The target was thioredoxin, with the sequence: MLVHPVKDETFREEVLNHNLPVLVDFWAPWCGPCRMVSSIVDQVAEEYAASIKVVKVNTDENPSTASEYGIRSIPTLMIFKDGQRVDTVIGAVPRTTLSNTLSKYIK

The starting design was an 82-residue minibinder: GDSVDDDPNGNRVYRFDQILDGKVIFELIVRRKGGKLTPKIKILDPKIKIQSATPKKDHVDVAFKTKDGDVFQTVVLLDDNR

Co-folded model of the target and the binder:
């Protein structure tokens, strides 16, 4: 599996200090729409494996990261590049919406 | 913006701005009194159509559609500690 969990303690190293764009999936186990988007995120992680890193953050288990980035709804997908948040996708979206958004940062 | 306040009538009032492509497209306002949740949506982008806003115990399930036909589903968290 190419998408692995990141915790409050490892977020800076895994996301902010990474040299490729990082797609972060903020989710929770009880969230139906989060499960819908999870398969799309897995597909994108496989498709773009050479170009992006994909991680997930369980907001129930990692409240500090969720609070820091103002997560008020889930799923929320964020794109980080060079240690900065460059884009946010709110909600369970079609694969094409996610792919089109990611393409802006991959070149 | 996003907020949680108490009003003089005993409601806890939650406000959430839904953002799409850097713009606020609607505001969800949820009033809670005595365990009852009353959601209300103020549409700010007229190209957005709300499909549903279903209150649950501690969140609201929202579905909406853009002009292009894309359906977005999101769960808005009602956090009393904000």
């Amino acid at each position: 599996m190419l998408v692995h969990p990141v915790k409050d303690e490892t977020f800076r190293e895994e996301v902010l200090n990474h040299n490729l764009p990082v797609l972060v999936d903020f989710w929770a186990p009880w969230c139906g729409p989060c499960r819908m988007v999870s398969s799309i995120v897995d597909q994108v992680a496989e498709e773009y494996a050479a170009s992006i890193k994909v991680v997930k953050v369980n907001t129930d288990e990692n409240p500090s990261t969720a609070s820091e980035y103002g997560i008020r709804s889930i799923p929320t997908l964020m794109i980080f590049k060079d240690g900065q948040r460059v884009d946010t996708v709110i909600g369970a979206v079609p694969r094409t919406t996610l792919s089109n958004t990611l393409s802006k940062y991959i070149k | 913006g996003d907020s949680v306040d108490d009003d003089p009538n005993g409601n806890r009032v939650y406000r959430f701005d839904q953002i799409l492509d850097g713009k606020v497209i609607f505001e969800l306002i949820v009033r809670r009194k005595g365990g009852k949740l009353t959601p209300k949506i103020k549409i700010l982008d007229p190209k957005i159509k709300i499909q549903s806003a279903t209150p649950k115990k501690d969140h609201v399930d929202v579905a909406f559609k853009t002009k292009d036909g894309d359906v977005f589903q999101t769960v808005v968290l009602l956090d009393d500690n904000r």

The site lay mostly on thioredoxin's loops, taking in Trp30, the nearby helical residues Pro33 and Met36, and the stretches around Ile74 and Ala92. The binder laid its seventh strand along this surface, with Gln73, Val75 and Leu77 forming backbone hydrogen bonds to target Ala92, Ile74 and Arg72, respectively. All structures and binding changes described here were computed, not observed in experiments.

## Round 1: positions 59 and 75

In the variant combining His59 to Asp and Val75 to Ile, predicted recognition of the target was poorer. Binder His59 had rested against target Trp30, while Val75 had fitted among target Trp30, Pro33 and Ile74. A charge beside the indole or extra bulk in a snug space could have been responsible, but the variant could not be placed reliably. The starting design remained the running best.

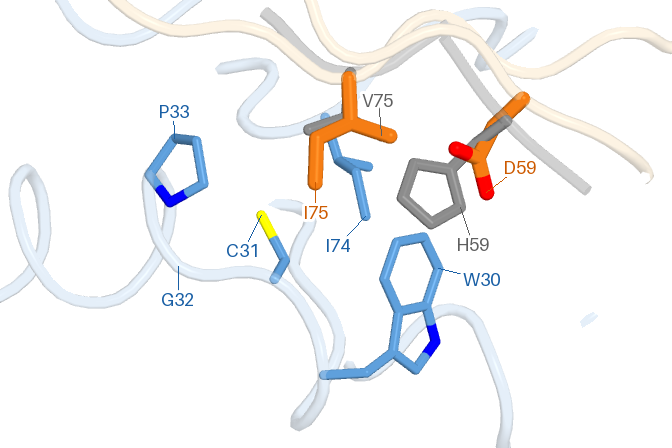
Val75 to Ile and His59 to Asp, with old side chains in gray, new ones in orange, and target residues including Trp30, Pro33 and Ile74 in blue. Each close-up shows one of several predicted models, with close polar atoms joined by dashes; the discussion ignores those that don't recur across predictions.

## Round 2: position 71

With Val71 to Lys, modelled target engagement was comparable to the running best. The valine had only grazed target Ala92 and Pro94, and the lysine only grazed Ala92, which suggested a peripheral position with room for a charge. The mutation was not kept.

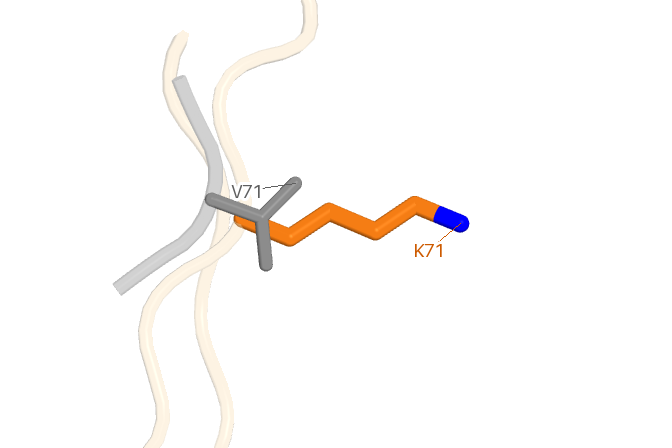
Val71 to Lys, with no target residue near enough to draw.

## Round 3: positions 16 and 77

When introduced together, Phe16 to Gln and Leu77 to Ser severely impaired predicted binding. Binder Phe16 had lain against target Arg72 and Ser73, and Leu77 against target Trp30, Arg72 and Ile74. No dependable model of the new complex emerged. Loss of nonpolar packing was a plausible cause, though the cost could not be divided between the mutations. Both were discarded.

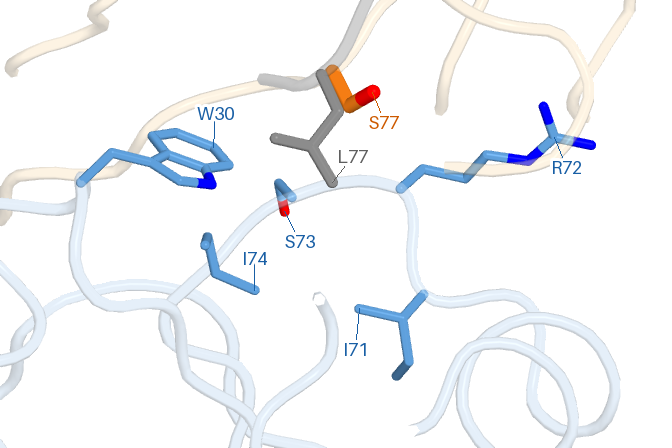
Leu77 to Ser, with target Trp30 and Ile71 through Ile74.

## Round 4: position 2

Asp2 to Tyr seemed, by computation, to help binding. The aspartate had formed a salt bridge with target Arg72; the tyrosine kept the packing contact without the charge pairing. A hydrogen bond from binder Thr74 to target Ser73 also disappeared. An aromatic ring can lie against a guanidinium group and is cheaper to desolvate than a carboxylate, which may have outweighed these losses. This variant became the running best.

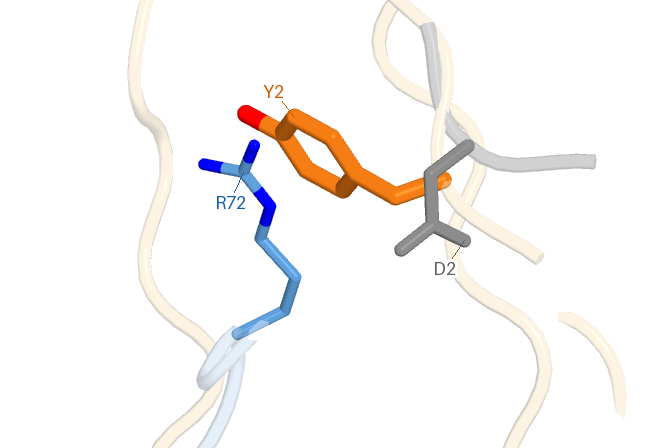
Asp2 to Tyr beside target Arg72.

## Round 5: position 77

Carrying Leu77 to His, the binder was predicted to bind far less well than the running best. The leucine had touched target Trp30 and Arg72 while its backbone bonded to Arg72. The variant's placement was uncertain, but a polar, flat imidazole probably made a poor substitute for an aliphatic side chain here. Leucine was retained.

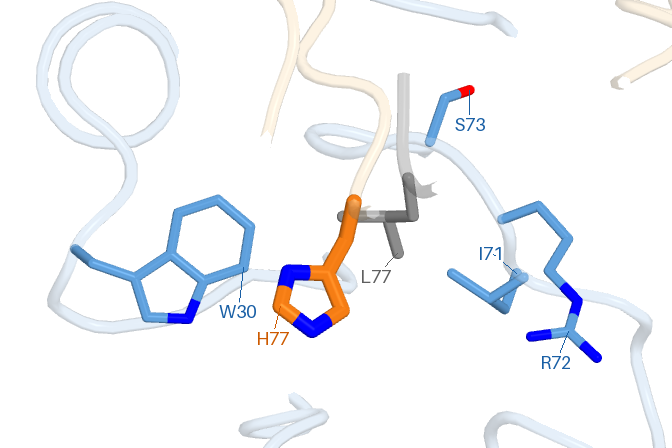
Leu77 to His, with target Trp30, Ile71, Arg72 and Ser73.

## Round 6: position 72

The outcome of Phe72 to Leu was a gain in predicted binding. In the running best, the phenylalanine had met target Val93 and Pro94, whereas the leucine met only Pro94. The contacts alone did not explain the gain, although a smaller side chain may have let the strand settle more easily. Leu72 was carried forward alongside Tyr2.

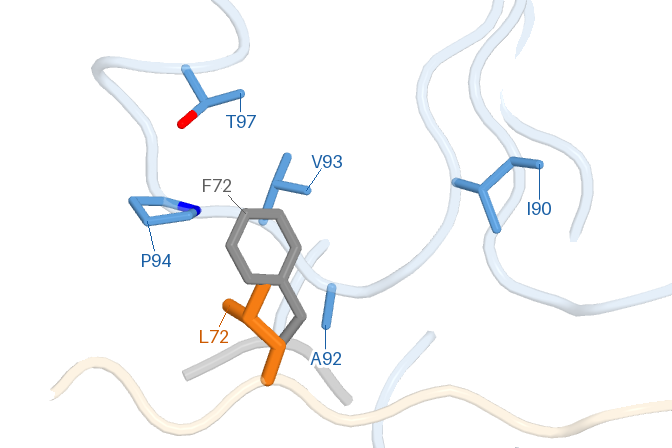
Phe72 to Leu near target Ile90, Ala92, Val93, Pro94 and Thr97.

## Round 7: positions 72 and 76

In the variant with Leu72 to Val and Val76 to Phe, computed recognition was far better. Binder residue 72 exchanged its contact with target Pro94 for Gly91 and Val93. Residue 76, which had only brushed target Arg72 and Ser73, now packed against Ser73.

Elsewhere, binder Gln18 gained a hydrogen bond to the backbone of target Ile90, Thr74 reached target Gly91, and Leu77 reached target Ser73. Binder Phe16 left Ser73, and Asp79 lost a salt bridge to target Arg72. The pattern suggested closer seating around target Gly91, though neither mutation could be credited alone. Both entered the running best.

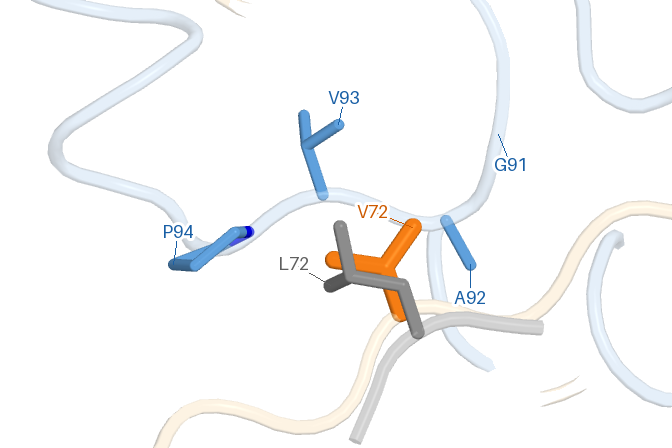
Leu72 to Val beside target Gly91 through Pro94.

## Round 8: position 16

Phe16 to Asp sharply reduced modelled engagement. The ring had leaned on target Arg72, which the aspartate scarcely reached, and binder Leu77 lost contact with target Ser73. A complementary charge apparently could not replace the ring's broad surface, and Phe16 stayed.

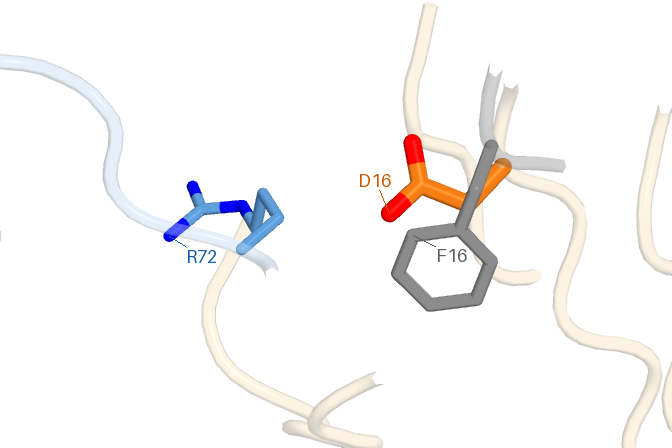
Phe16 to Asp beside target Arg72.

## Round 9: position 77

When introduced into the running best, Leu77 to Trp greatly impaired predicted binding. The tryptophan preserved the backbone hydrogen bond and the contacts with target Trp30, Arg72 and Ile74, gave up Ser73, and added Thr59 and Ile71. Meanwhile, binder Val75 lost its packing against target Ile74. The indole may have gained its reach at the expense of the strand's fit. It was not adopted.

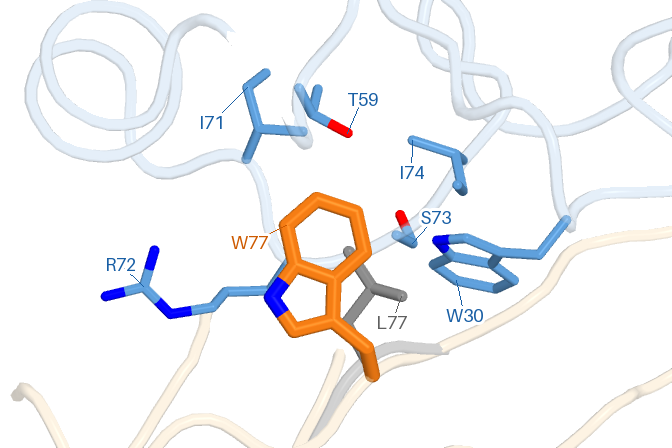
Leu77 to Trp, with target Trp30, Thr59 and Ile71 through Ile74.

## Round 10: positions 27 and 64

Glu27 to Gln with Phe64 to Trp appeared to hurt binding badly in the prediction. Neither position touched the target consistently, before or after, yet the binder shifted. It lost the contacts of its Gln18, Asp70 and Val72 with target Ile90, Pro94 and Gly91, respectively. Binder Val72 instead met target Pro33 and bonded to the Ala92 backbone. The effect was presumably indirect, perhaps acting through the binder's own packing, and the pair was dropped.

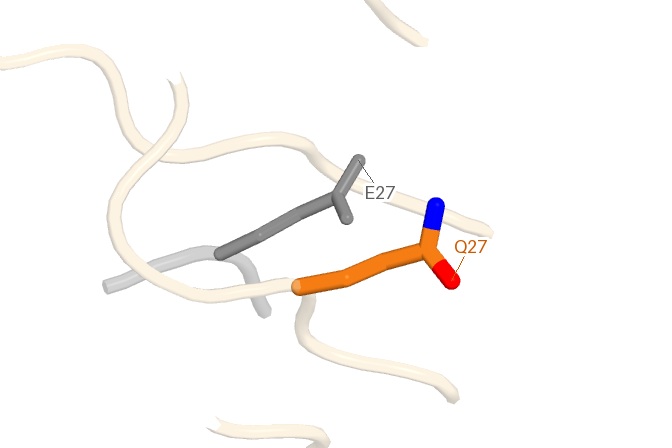
Glu27 to Gln, with no target residue within drawing range.

## Round 11: positions 19 and 80

Carrying Ile19 to Thr and Asp80 to Ser, the binder was expected to bind much more weakly. Binder Ile19 had packed against target Ile90, which the threonine hardly touched, and residue 80 lost its faint contact with target Arg72. The binder again moved, giving up the same contacts with Ile90, Pro94 and Gly91. Loss of the isoleucine's hydrophobic support seemed the likelier cause, but it was not tested alone. Neither mutation was kept.

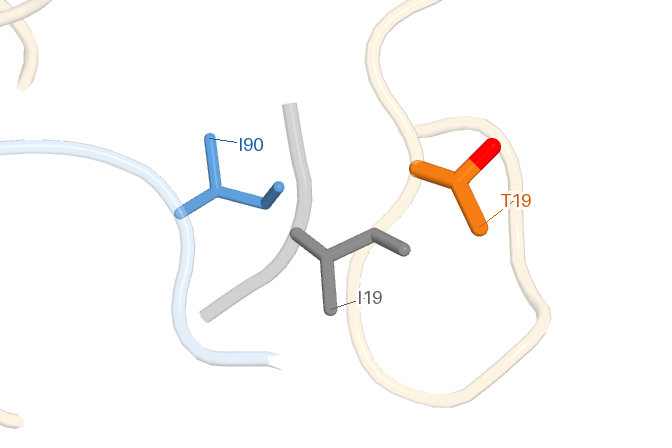
Ile19 to Thr beside target Ile90.

## Round 12: positions 72 and 76

The outcome of Val72 to Trp with Phe76 to Trp was a large loss of computed binding. Residue 72 left target Gly91 and Val93 for Pro33, Met36 and Ala92, while residue 76 left Ser73 for the surface around Trp30, Arg72 and Ile74. The tryptophans formed backbone hydrogen bonds to target Ala92 and Arg72, previously the partners of binder Gln73 and Leu77. The strand thus appeared to have slipped by one residue, possibly to accommodate the bulk. The running best stood.

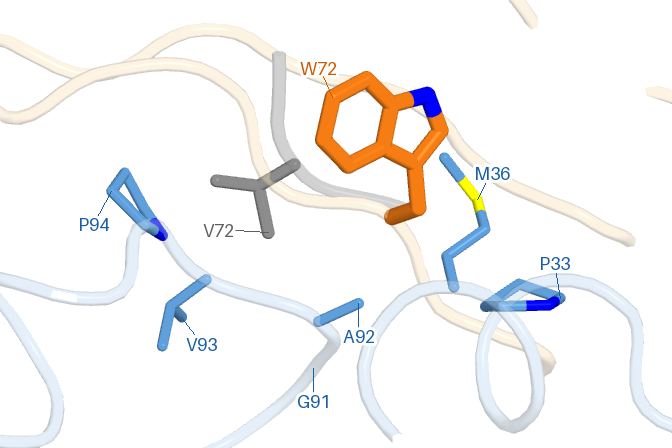
Val72 to Trp, with target Pro33, Met36 and Gly91 through Pro94.

## Round 13: position 2

In the Tyr2 to Asp variant, predicted recognition was far poorer. The salt bridge to target Arg72 returned, but the binder shifted, its Val72 moving from target Gly91 to Pro33 and its Gln18 releasing target Ile90. As in round 4, aromatic packing seemed worth more here than charge pairing. Tyr2 was retained.

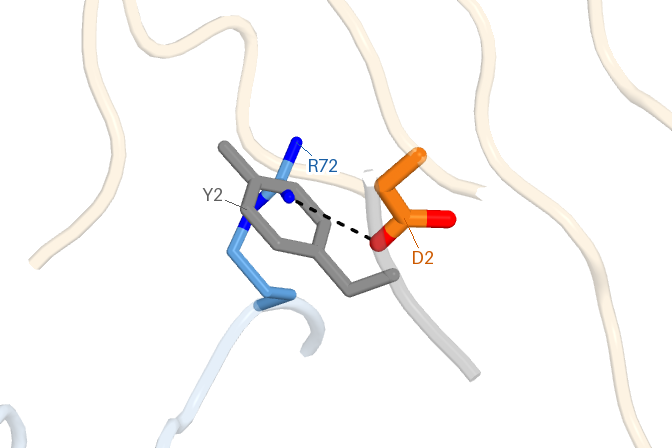
Tyr2 to Asp beside target Arg72.

## Round 14: position 82

Arg82 to Met left modelled engagement about the same. The binder's terminal arginine had only skimmed target Thr59, Ala66, Ser67, Ile71 and Arg72, and the methionine skimmed Ser67 and Arg72. Such glancing contacts probably contributed little, and the running best was unchanged.

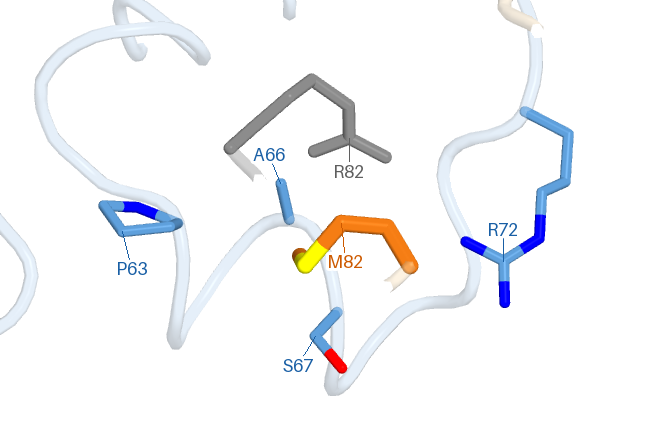
Arg82 to Met near target Pro63, Ala66, Ser67 and Arg72, with the old binder superimposed on the new pose.

## Round 15: positions 16 and 80

Introduced together, Phe16 to Leu and Asp80 to Leu strongly impaired predicted binding. Leu16 still lay against target Arg72, and residue 80 still only brushed it. Nevertheless, the binder moved, bringing its Val72 onto target Pro33 and Met36 and breaking the Gln18 hydrogen bond to target Ile90. Position 16 may have needed a flat ring, although a contribution from Leu80 could not be excluded. Both were set aside.

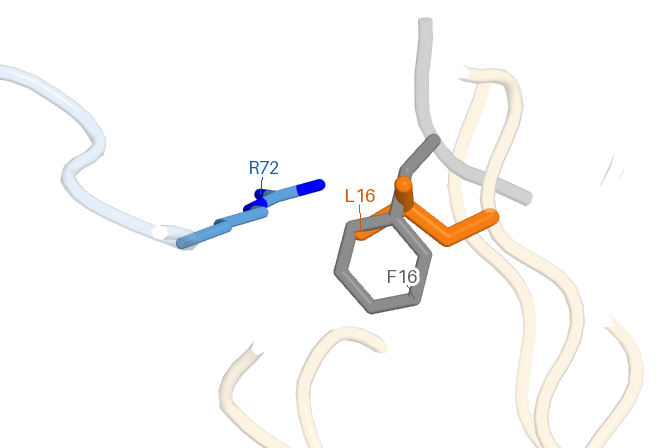
Phe16 to Leu beside target Arg72.

## Round 16: position 16

Phe16 to Tyr seemed not to matter for computed binding. Either ring rested on target Arg72, consistent with a position that relied on an aromatic face and tolerated a hydroxyl. The running best kept Phe16.

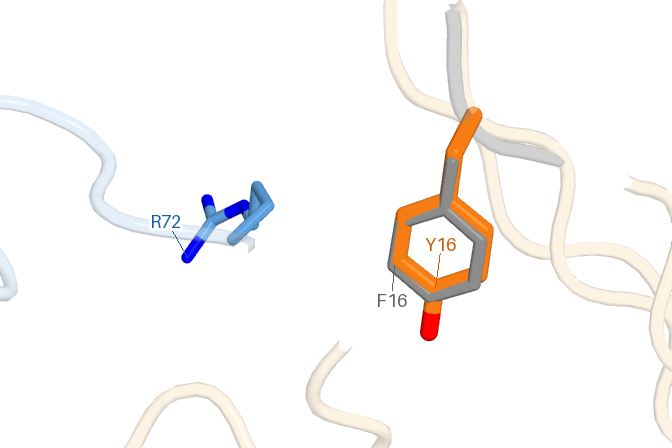
Phe16 to Tyr beside target Arg72.

## The resulting design

The best design overall came from round 7 and was predicted to bind far better than the start. It differed by Asp2 to Tyr, Phe72 to Val and Val76 to Phe.

Its sequence was: GYSVDDDPNGNRVYRFDQILDGKVIFELIVRRKGGKLTPKIKILDPKIKIQSATPKKDHVDVAFKTKDGDVVQTVFLLDDNR

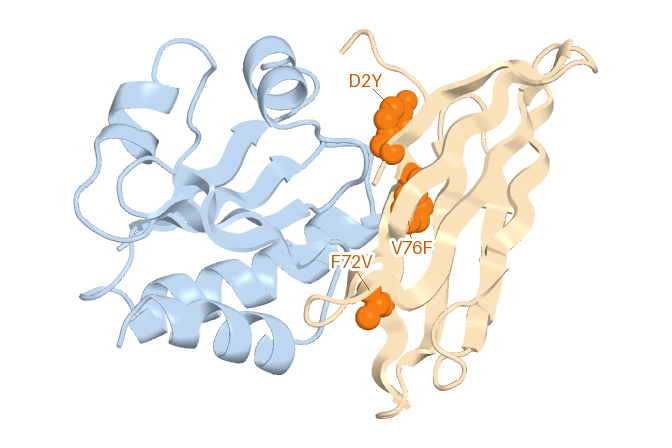
The whole final complex, with the target in pale blue, the binder in pale orange, and side chains that differ from the start as orange spheres.

## What the predictions favored

The predictions favored a binder strand held in register by backbone hydrogen bonds from Gln73, Val75 and Leu77. Modest aliphatic side chains at binder positions 75 and 77 covered target Trp30 and Ile74, with His59 flanking Trp30. Leucine at 77 did far better than histidine or tryptophan. A small hydrophobic residue suited position 72, the best combination being valine there and phenylalanine at 76.

Around that strand, target Arg72 was best met by aromatic rings: tyrosine at binder position 2 and phenylalanine or tyrosine at 16. At target Ile90, the favored arrangement combined hydrophobic packing from binder Ile19 with a hydrogen bond from Gln18. Binder positions 71 and 82 each tolerated the one substitution tried.

The models argued against aspartate in place of either ring at Arg72, polar or oversized residues at 77, and paired tryptophans at 72 and 76. Every variant that shifted the binder and broke its contacts with target Ile90, Gly91 and Pro94 was predicted to bind far worse, despite the new contacts it made.